Substitutions in a minibinder designed against a YhcH/YjgK/YiaL family protein

The target was a YhcH/YjgK/YiaL family protein from Eubacteriales.

Target sequence: MIYAKNKDAPAYRGIHPNLDLALDHITPEFLAGVGPERTELKGGDVYATRFTYETVPAEDTFFEAHKKYLDIHIMVDGSEGVEIAPPEALEEFDRTEANDFYAYRGRGHYKLTLSPGDFLTVFPGDAHRIKMQLDGPETVSKVVFKVRIIDD

Starting binder sequence: GLSLREAMIKLLKYLKEEPGMESRANSFGVLFKGNLYDADRMIELLKKSSDEEVEEIYEAMRRQESIELMRILEEFMNQ

Modelled complex:
Amino acid sequence: MIYAKNKDAPAYRGIHPNLDLALDHITPEFLAGVGPERTELKGGDVYATRFTYETVPAEDTFFEAHKKYLDIHIMVDGSEGVEIAPPEALEEFDRTEANDFYAYRGRGHYKLTLSPGDFLTVFPGDAHRIKMQLDGPETVSKVVFKVRIIDD
Amino acid sequence: GLSLREAMIKLLKYLKEEPGMESRANSFGVLFKGNLYDADRMIELLKKSSDEEVEEIYEAMRRQESIELMRILEEFMNQ
């Protein structure tokens, strides 16, 4: 995983060309323009979407992972709790392969707070449990990049 | 307008069919009574649920999904 400041995103270039493209768009100007419909940077390979939601109790959350895409999670407003663990340390309880979506239960290995000014990149080896309340319900606005890293 | 069941099914089909909504369709997931429901499974659940259970599903969806989705649902119910 990468957990870093938005201003430092250029330092993480060089892993994958599609990731480089997304990292180059972690800017105040671009993030402000991302709406609830997807914004394509490279068709279905690199795109971003705005999500607005209320944080939930931990019991309403689960770990998820993706095999074909990585995510970049960027909090624009508000904060949420995030847990990370490798999928092999968790128990898979569901999957929707057509959506590149795998769901797990278990114990987090890392606990993070995702706040404005930070980004979190999760790879296939980073199952992530998101949307968690910190001190109670809070409305948050988040941009998520989807970045294709595996060719079929 | 539409019933709650009809509006919820219309919403889920809209996510799958509307250009620009694929990210939301692919990320849709509601945890309900220990099971995770994607858009397709939720449609099938809604078709077989009692009216009381549909209201319970709505409350789970309202808590777990985005405000943007819930606004579209309200529009469908107010047509």
């Amino acid at each position: 995983m990468i957990y870093a400041k938005n201003k430092d995103a250029p330092a993480y270039r060089g892993i994958h060309p599609n990731l480089d493209l997304a990292l180059d768009h972690i800017t105040p100007e671009f993030l402000a323009g991302v709406g609830p419909e997807r914004t394509e940077l490279k068709g279905g390979d690199v795109y971003a979407t705005r999500f607005t939601y209320e944080t939930v109790p931990a019991e309403d959350t689960f770990f998820e992972a993706h095999k074909k895409y990585l995510d970049i999670h960027i909090m624009v407003d508000g904060s949420e709790g995030v847990e990370i663990a490798p999928p092999e340390a968790l128990e898979e309880f569901d999957r929707t392969e057509a959506n590149d979506f795998y769901a797990y239960r278990g114990r987090g290995h890392y606990k993070l707070t995702l706040s404005p000014g930070d980004f979190l990149t999760v790879f296939p080896g980073d199952a992530h449990r998101i949307k968690m309340q910190l001190d109670g319900p809070e409305t948050v606005s988040k941009v998520v990049f989807k970045v294709r890293i595996i060719d079929d | 307008g539409l019933s709650l069941r009809e509006a919820m099914i219309k919403l889920l089909k809209y996510l799958k069919e509307e250009p620009g909504m694929e990210s939301r369709a692919n990320s849709f997931g509601v945890l309900f009574k220990g099971n995770l429901y994607d858009a397709d499974r939720m449609i099938e659940l809604l078709k077989k649920s009692s009216d009381e259970e549909v209201e319970e599903i709505y409350e789970a969806m309202r808590r777990q999904e985005s405000i943007e989705l819930m606004r579209i649902l309200e529009e469908f119910m107010n047509q």

All structures and outcomes described here were predicted by computation, and none was measured in the laboratory.

1. The first candidate carried E68L. Binder Glu68, in helix 5, lay against target Pro36 and Thr52 and hydrogen-bonded to both the side chain and backbone of Thr52. The candidate was expected to be a far weaker binder than the starting design, which remained the baseline. It could not be placed reliably on the target, plausibly because a leucine side chain cannot supply those hydrogen bonds.

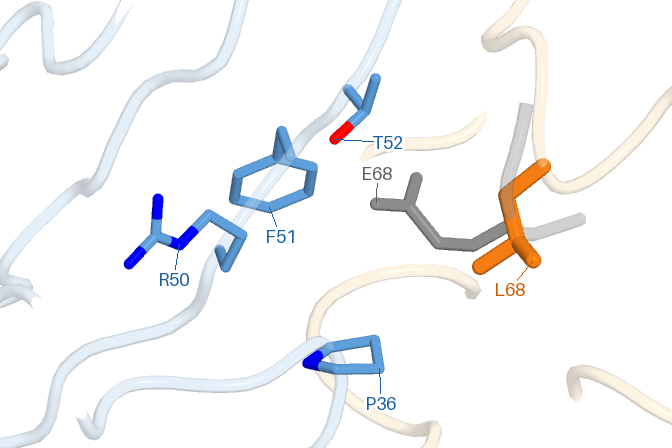
E68L beside target Pro36, Arg50, Phe51 and Thr52, with the old side chain in gray, the new one in orange and target residues in blue. Dashes in these pictures mark polar contacts in a single prediction; the text follows the consensus of the predictions, so the two can differ.

2. The substitution S66A altered a binder loop serine that only grazed target Thr52 and Tyr53. Predicted binding was essentially unchanged, and the baseline stood. Alanine brushed the same residues just as lightly, suggesting that the serine hydroxyl contributed little.

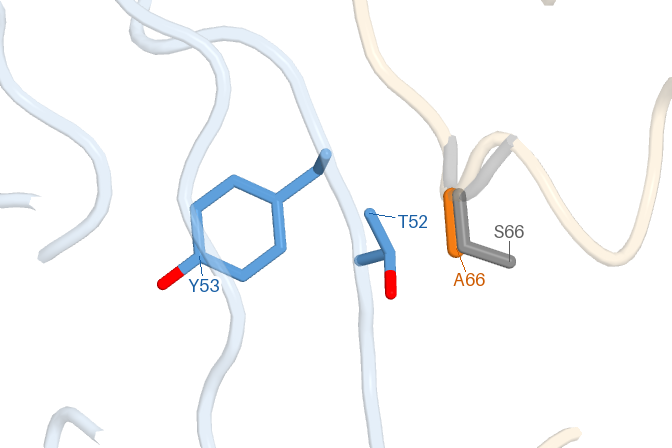
S66A near target Thr52 and Tyr53.

3. In binder helix 2, N26S replaced an asparagine that rested against target Asn99. This candidate was expected to be a stronger binder and became the baseline. Serine still touched target Asn99, so the contacts did not explain the gain, although the shorter polar side chain may have fitted more easily.

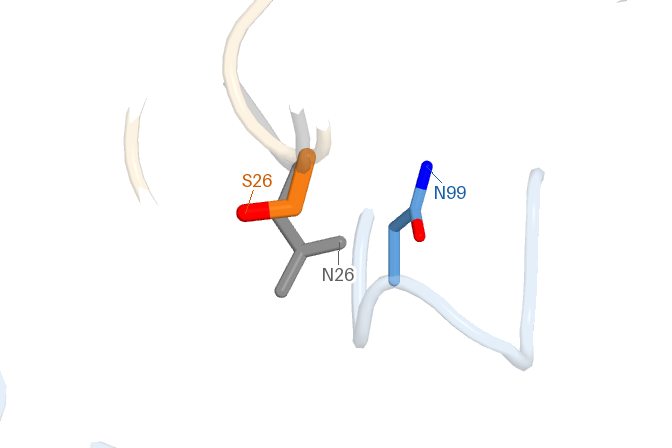
N26S next to target Asn99.

4. G29R placed an arginine at a binder loop position where glycine had made no lasting contact with the target. A stronger binder was predicted, and the substitution was carried forward. Arg29 lay against target Phe62 and Phe101, while binder Leu36 gained contact with target Phe93. Binder Arg41 exchanged its hydrogen bond to target Thr96 for one to the Arg95 backbone, a bond also seen in the starting design. Arginine's long chain and flat guanidinium group suit aromatic rings, so better coverage of this patch probably accounted for the gain.

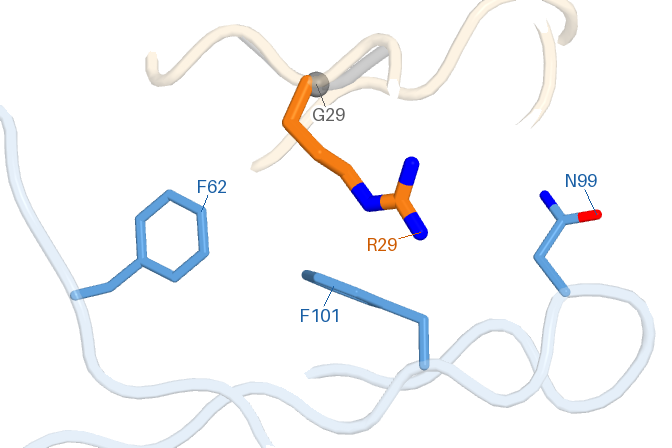
G29R with target Phe62, Asn99 and Phe101.

5. R24Q and R62K were introduced together. Binder Arg24, in helix 2, hydrogen-bonded to the backbones of target Pro36 and Arg50 and touched Pro36 and Phe51, whereas binder Arg62, in helix 4, had no persistent target contact. The pair was expected to give a stronger binder, and both entered the baseline. Gln24 kept the hydrogen bonds and the Phe51 contact but no longer leaned on Pro36, and Lys62 stayed clear of the target. Binder Met21 and Ser26 lost contact with target Glu37 and Asn99, respectively. Glutamine may have made the same bonds with less flexibility to surrender, but neither substitution was tested alone, so neither could be credited.

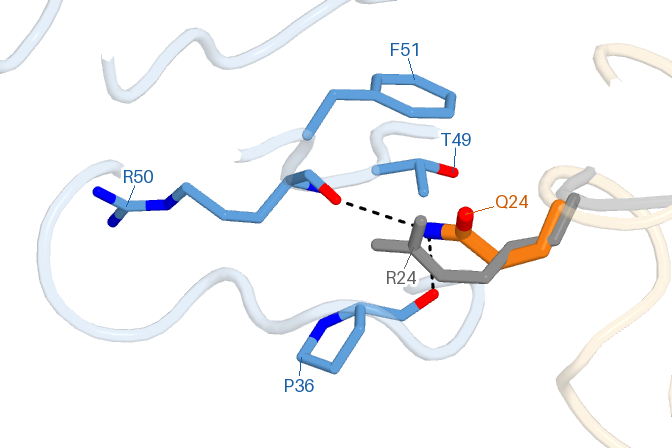
R24Q among target Pro36, Thr49, Arg50 and Phe51.

6. Q24L replaced the binder glutamine that bridged the backbones of target Pro36 and Arg50 and touched Phe51. The result was expected to be a weaker binder, and Gln24 was retained. Leucine preserved the Phe51 contact, and binder Met21 again reached target Glu37, but the bridging hydrogen bonds disappeared. The target backbone here appeared to need a polar partner, which arginine and glutamine had both provided.

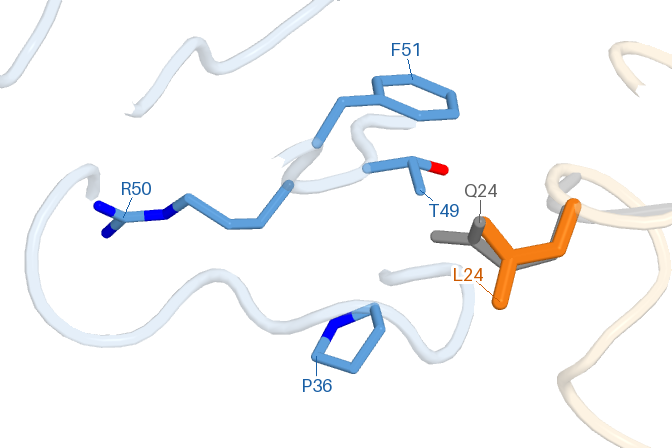
Q24L among target Pro36, Thr49, Arg50 and Phe51.

7. The next candidate, I57L, changed a residue of binder helix 4 that made no sustained contact with the target. It was expected to bind about as well as the baseline and was not adopted. Leucine likewise stayed out of the interface, and its similar size and hydrophobicity presumably left the helix undisturbed.

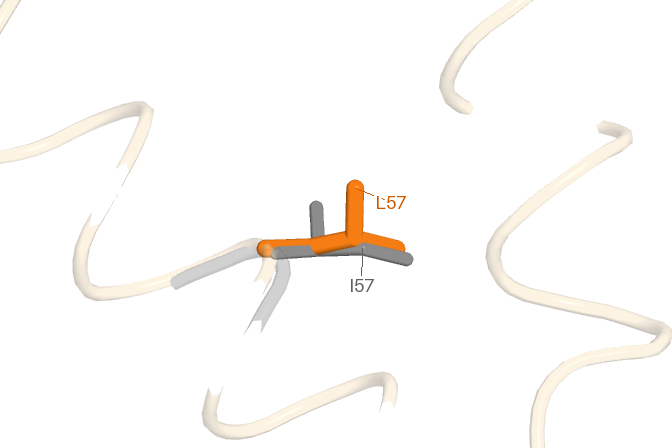
I57L, with no target residue near enough to be drawn.

8. G20H was combined with S27I. Binder Gly20, in a loop, formed a backbone-to-backbone hydrogen bond with target Arg38, and binder Ser27, in helix 2, sat against target Phe51. A much weaker binder was predicted, and neither substitution was kept. No dependable bound arrangement emerged from which to read new contacts. Both substitutions added bulk where small residues had met the target, so crowding was plausible, but their effects could not be separated.

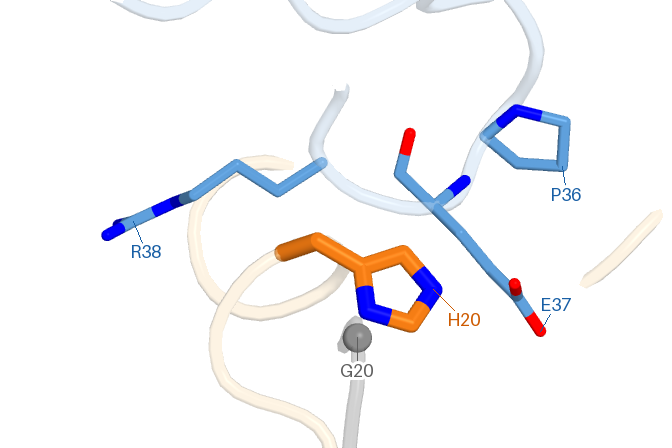
G20H overlaid on the baseline's pose, with target Pro36, Glu37 and Arg38.

9. S23T added a methyl group to a serine in binder helix 2 that hydrogen-bonded to target Arg38 and Thr49 and nestled against the latter. Expected binding stayed about level, leaving the baseline as it was. Threonine preserved these interactions and also reached target Tyr47, while binder Ser26 regained contact with target Asn99. The hydroxyl common to both residues seemed to matter more than the added packing.

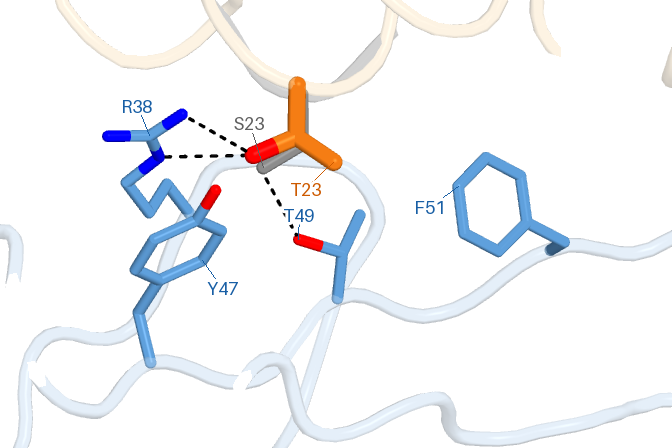
S23T with target Arg38, Tyr47, Thr49 and Phe51.

10. Another candidate paired D38E with R63V. Binder Asp38, in a loop, only skimmed target Thr96, while binder Arg63, in helix 4, formed a salt bridge with target Asp60. The candidate was expected to be neither a stronger nor a weaker binder and was set aside. Binder Glu38 remained marginal, and Val63 gave up the salt bridge for nonpolar contact with target Val56. The bridge may have been worth little, or the other changes may have offset its loss.

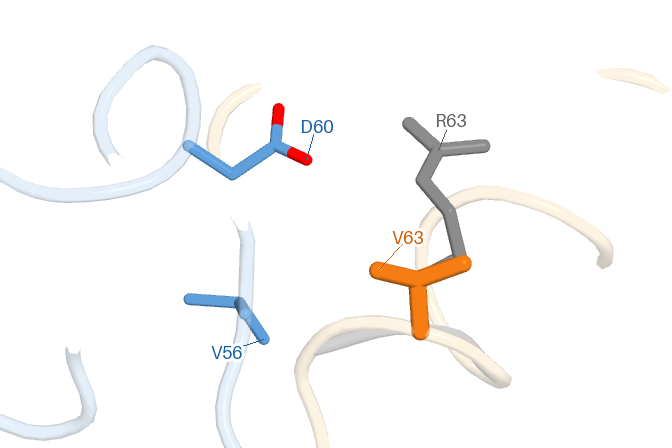
R63V near target Val56 and Asp60.

11. S27L, made alone, enlarged the binder serine that sat against target Phe51. This candidate was expected to be a far weaker binder, so Ser27 stayed. Leucine still touched Phe51, and the contacts offered no clear explanation. Although leucine ordinarily suits an aromatic neighbor, the space between helix 2 and this ring may have admitted only a small side chain, which would also fit the candidate containing S27I.

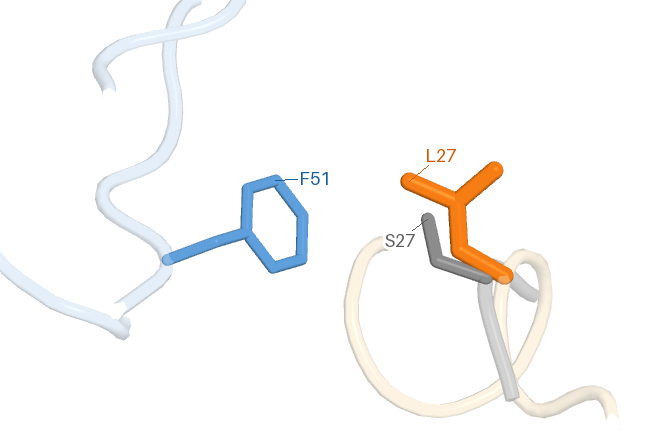
S27L beside target Phe51.

12. With G20N, a side chain was added to the binder glycine whose backbone bonded to that of target Arg38. The prediction was for a weaker binder, and the baseline held. Asn20 nevertheless kept the bond and touched target Glu37, and binder Glu22 gained a salt bridge with target Arg38. These contacts did not account for the decline; the loop may have depended on glycine's small size or conformational freedom.

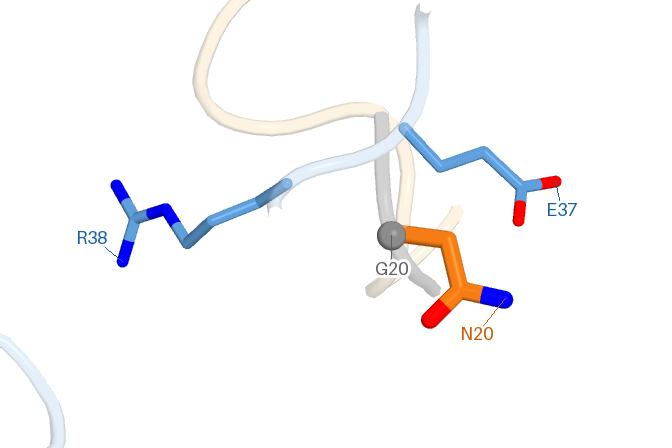
G20N with target Glu37 and Arg38.

13. S66L returned to the binder loop serine that lightly brushed target Thr52 and Tyr53. Expected to be a weaker binder, the candidate was not carried forward. Leu66 pressed against target Phe51 and Tyr53, and binder Ile67 shifted its packing from target Thr52 to Thr139. Binder Gln64 lost its backbone hydrogen bond to target Lys131, and binder Glu68 lost contact with target Pro36. Since alanine had been tolerated, leucine's bulk probably displaced the surrounding segment.

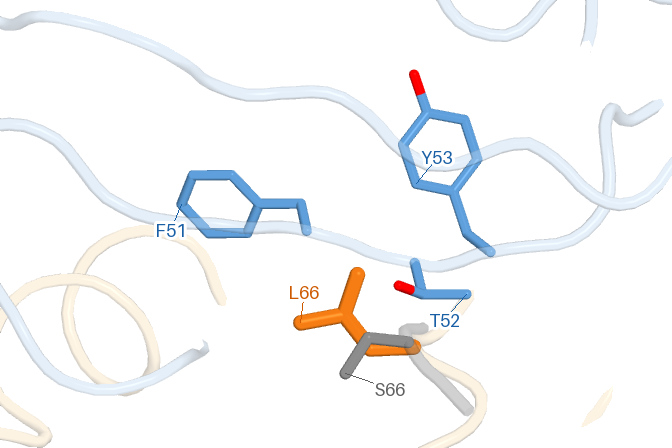
S66L near target Phe51, Thr52 and Tyr53.

14. G20R put a long, positively charged residue in place of the binder glycine that paired with the backbone of target Arg38. A weaker binder was expected, and glycine was kept. Arg20 lay against target Glu37 and formed a salt bridge with it, and binder Glu22 formed another with target Arg38, but the backbone hydrogen bond was lost. Every candidate replacing Gly20 had fared worse, which suggested that loop geometry outweighed charge pairing here.

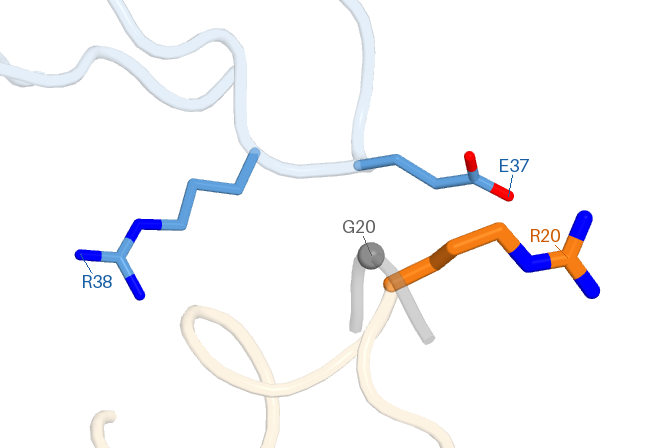
G20R with target Glu37 and Arg38.

15. E68Q removed the charge from the binder glutamate that touched target Pro36 and Thr52 and hydrogen-bonded to the threonine's side chain and backbone. No appreciable change in binding was predicted, and the baseline kept Glu68. Glutamine lost the Pro36 contact but maintained the interactions with Thr52. Set beside E68L, this implied that the position required hydrogen bonding more than negative charge.

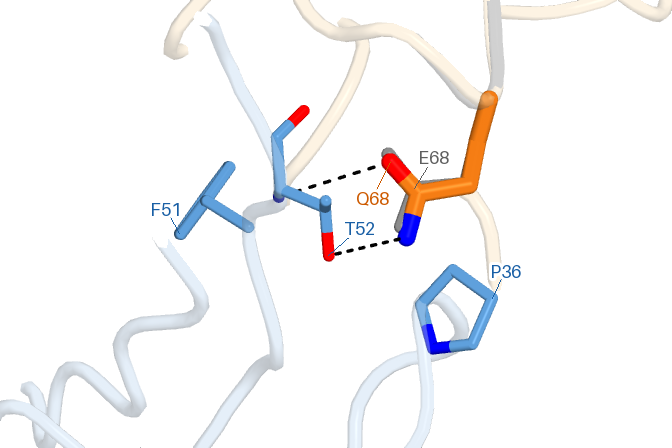
E68Q beside target Pro36, Phe51 and Thr52.

16. S23T was tried again, now with I67K. Binder Ser23 hydrogen-bonded to target Arg38 and Thr49, while binder Ile67, in helix 5, lay against target Thr52 and Tyr53 and bonded backbone to backbone with Thr52. The candidate was expected to be a comparable binder and did not replace the baseline. Thr23 again kept its bonds and reached target Tyr47. Lys67 held on to target Thr52, left Tyr53, and gained a salt bridge with Glu54 and a hydrogen bond with Thr139. Binder Met21 and Ser26 also recovered contact with target Glu37 and Asn99, respectively. The new polar interactions may only have repaid the cost of ordering a lysine and stripping water from it.

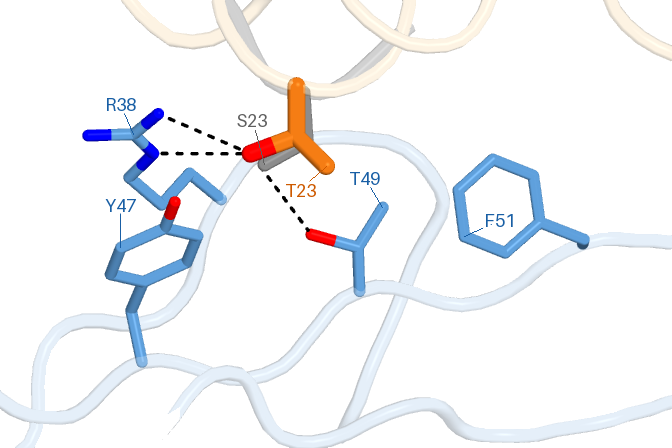
S23T with target Arg38, Tyr47, Thr49 and Phe51.

The best design overall was candidate 5, which carried R24Q, N26S, G29R and R62K. It was expected to be a far stronger binder than the starting design, and its interface was modelled with confidence.

Final binder sequence: GLSLREAMIKLLKYLKEEPGMESQASSFRVLFKGNLYDADRMIELLKKSSDEEVEEIYEAMKRQESIELMRILEEFMNQ

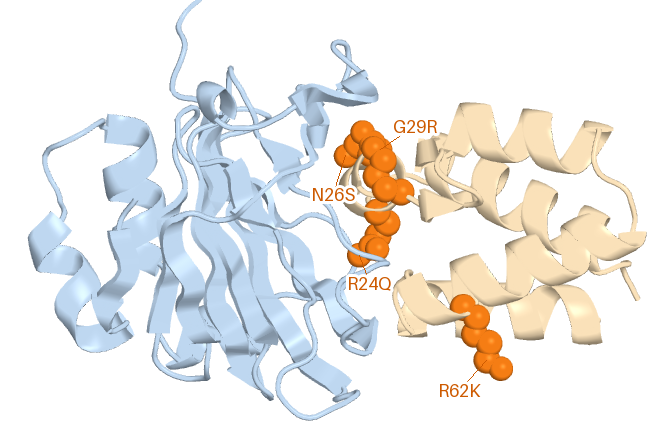
The final complex, with the target in pale blue, the binder in pale orange and side chains that differ from the start as orange spheres.

Around target Pro36 to Arg38 and Thr49 to Thr52, the predictions favored small or hydrogen-bonding binder residues: glycine at position 20, a hydroxyl at 23, a donor such as glutamine at 24, serine at 27, serine or alanine at 66, and glutamate or glutamine at 68. The backbone of binder position 67 paired with target Thr52 whether it bore isoleucine or lysine. Serine was preferred to asparagine at binder position 26.

The predictions also favored covering the target's aromatic patch, where in the final design binder Arg29 met Phe101 and binder Leu36 met Phe62, Phe93 and Phe101. Binder Leu31, Gly34, Arg41 and Gln64 engaged target Asp60, Arg105, Asp94 and Lys131, respectively, but were never varied. The changes to avoid were a side chain at binder position 20, bulk at 27 or 66, and leucine in place of the hydrogen-bonding residues at 24 or 68. Additional contacts, even salt bridges, did not by themselves ensure stronger predicted binding.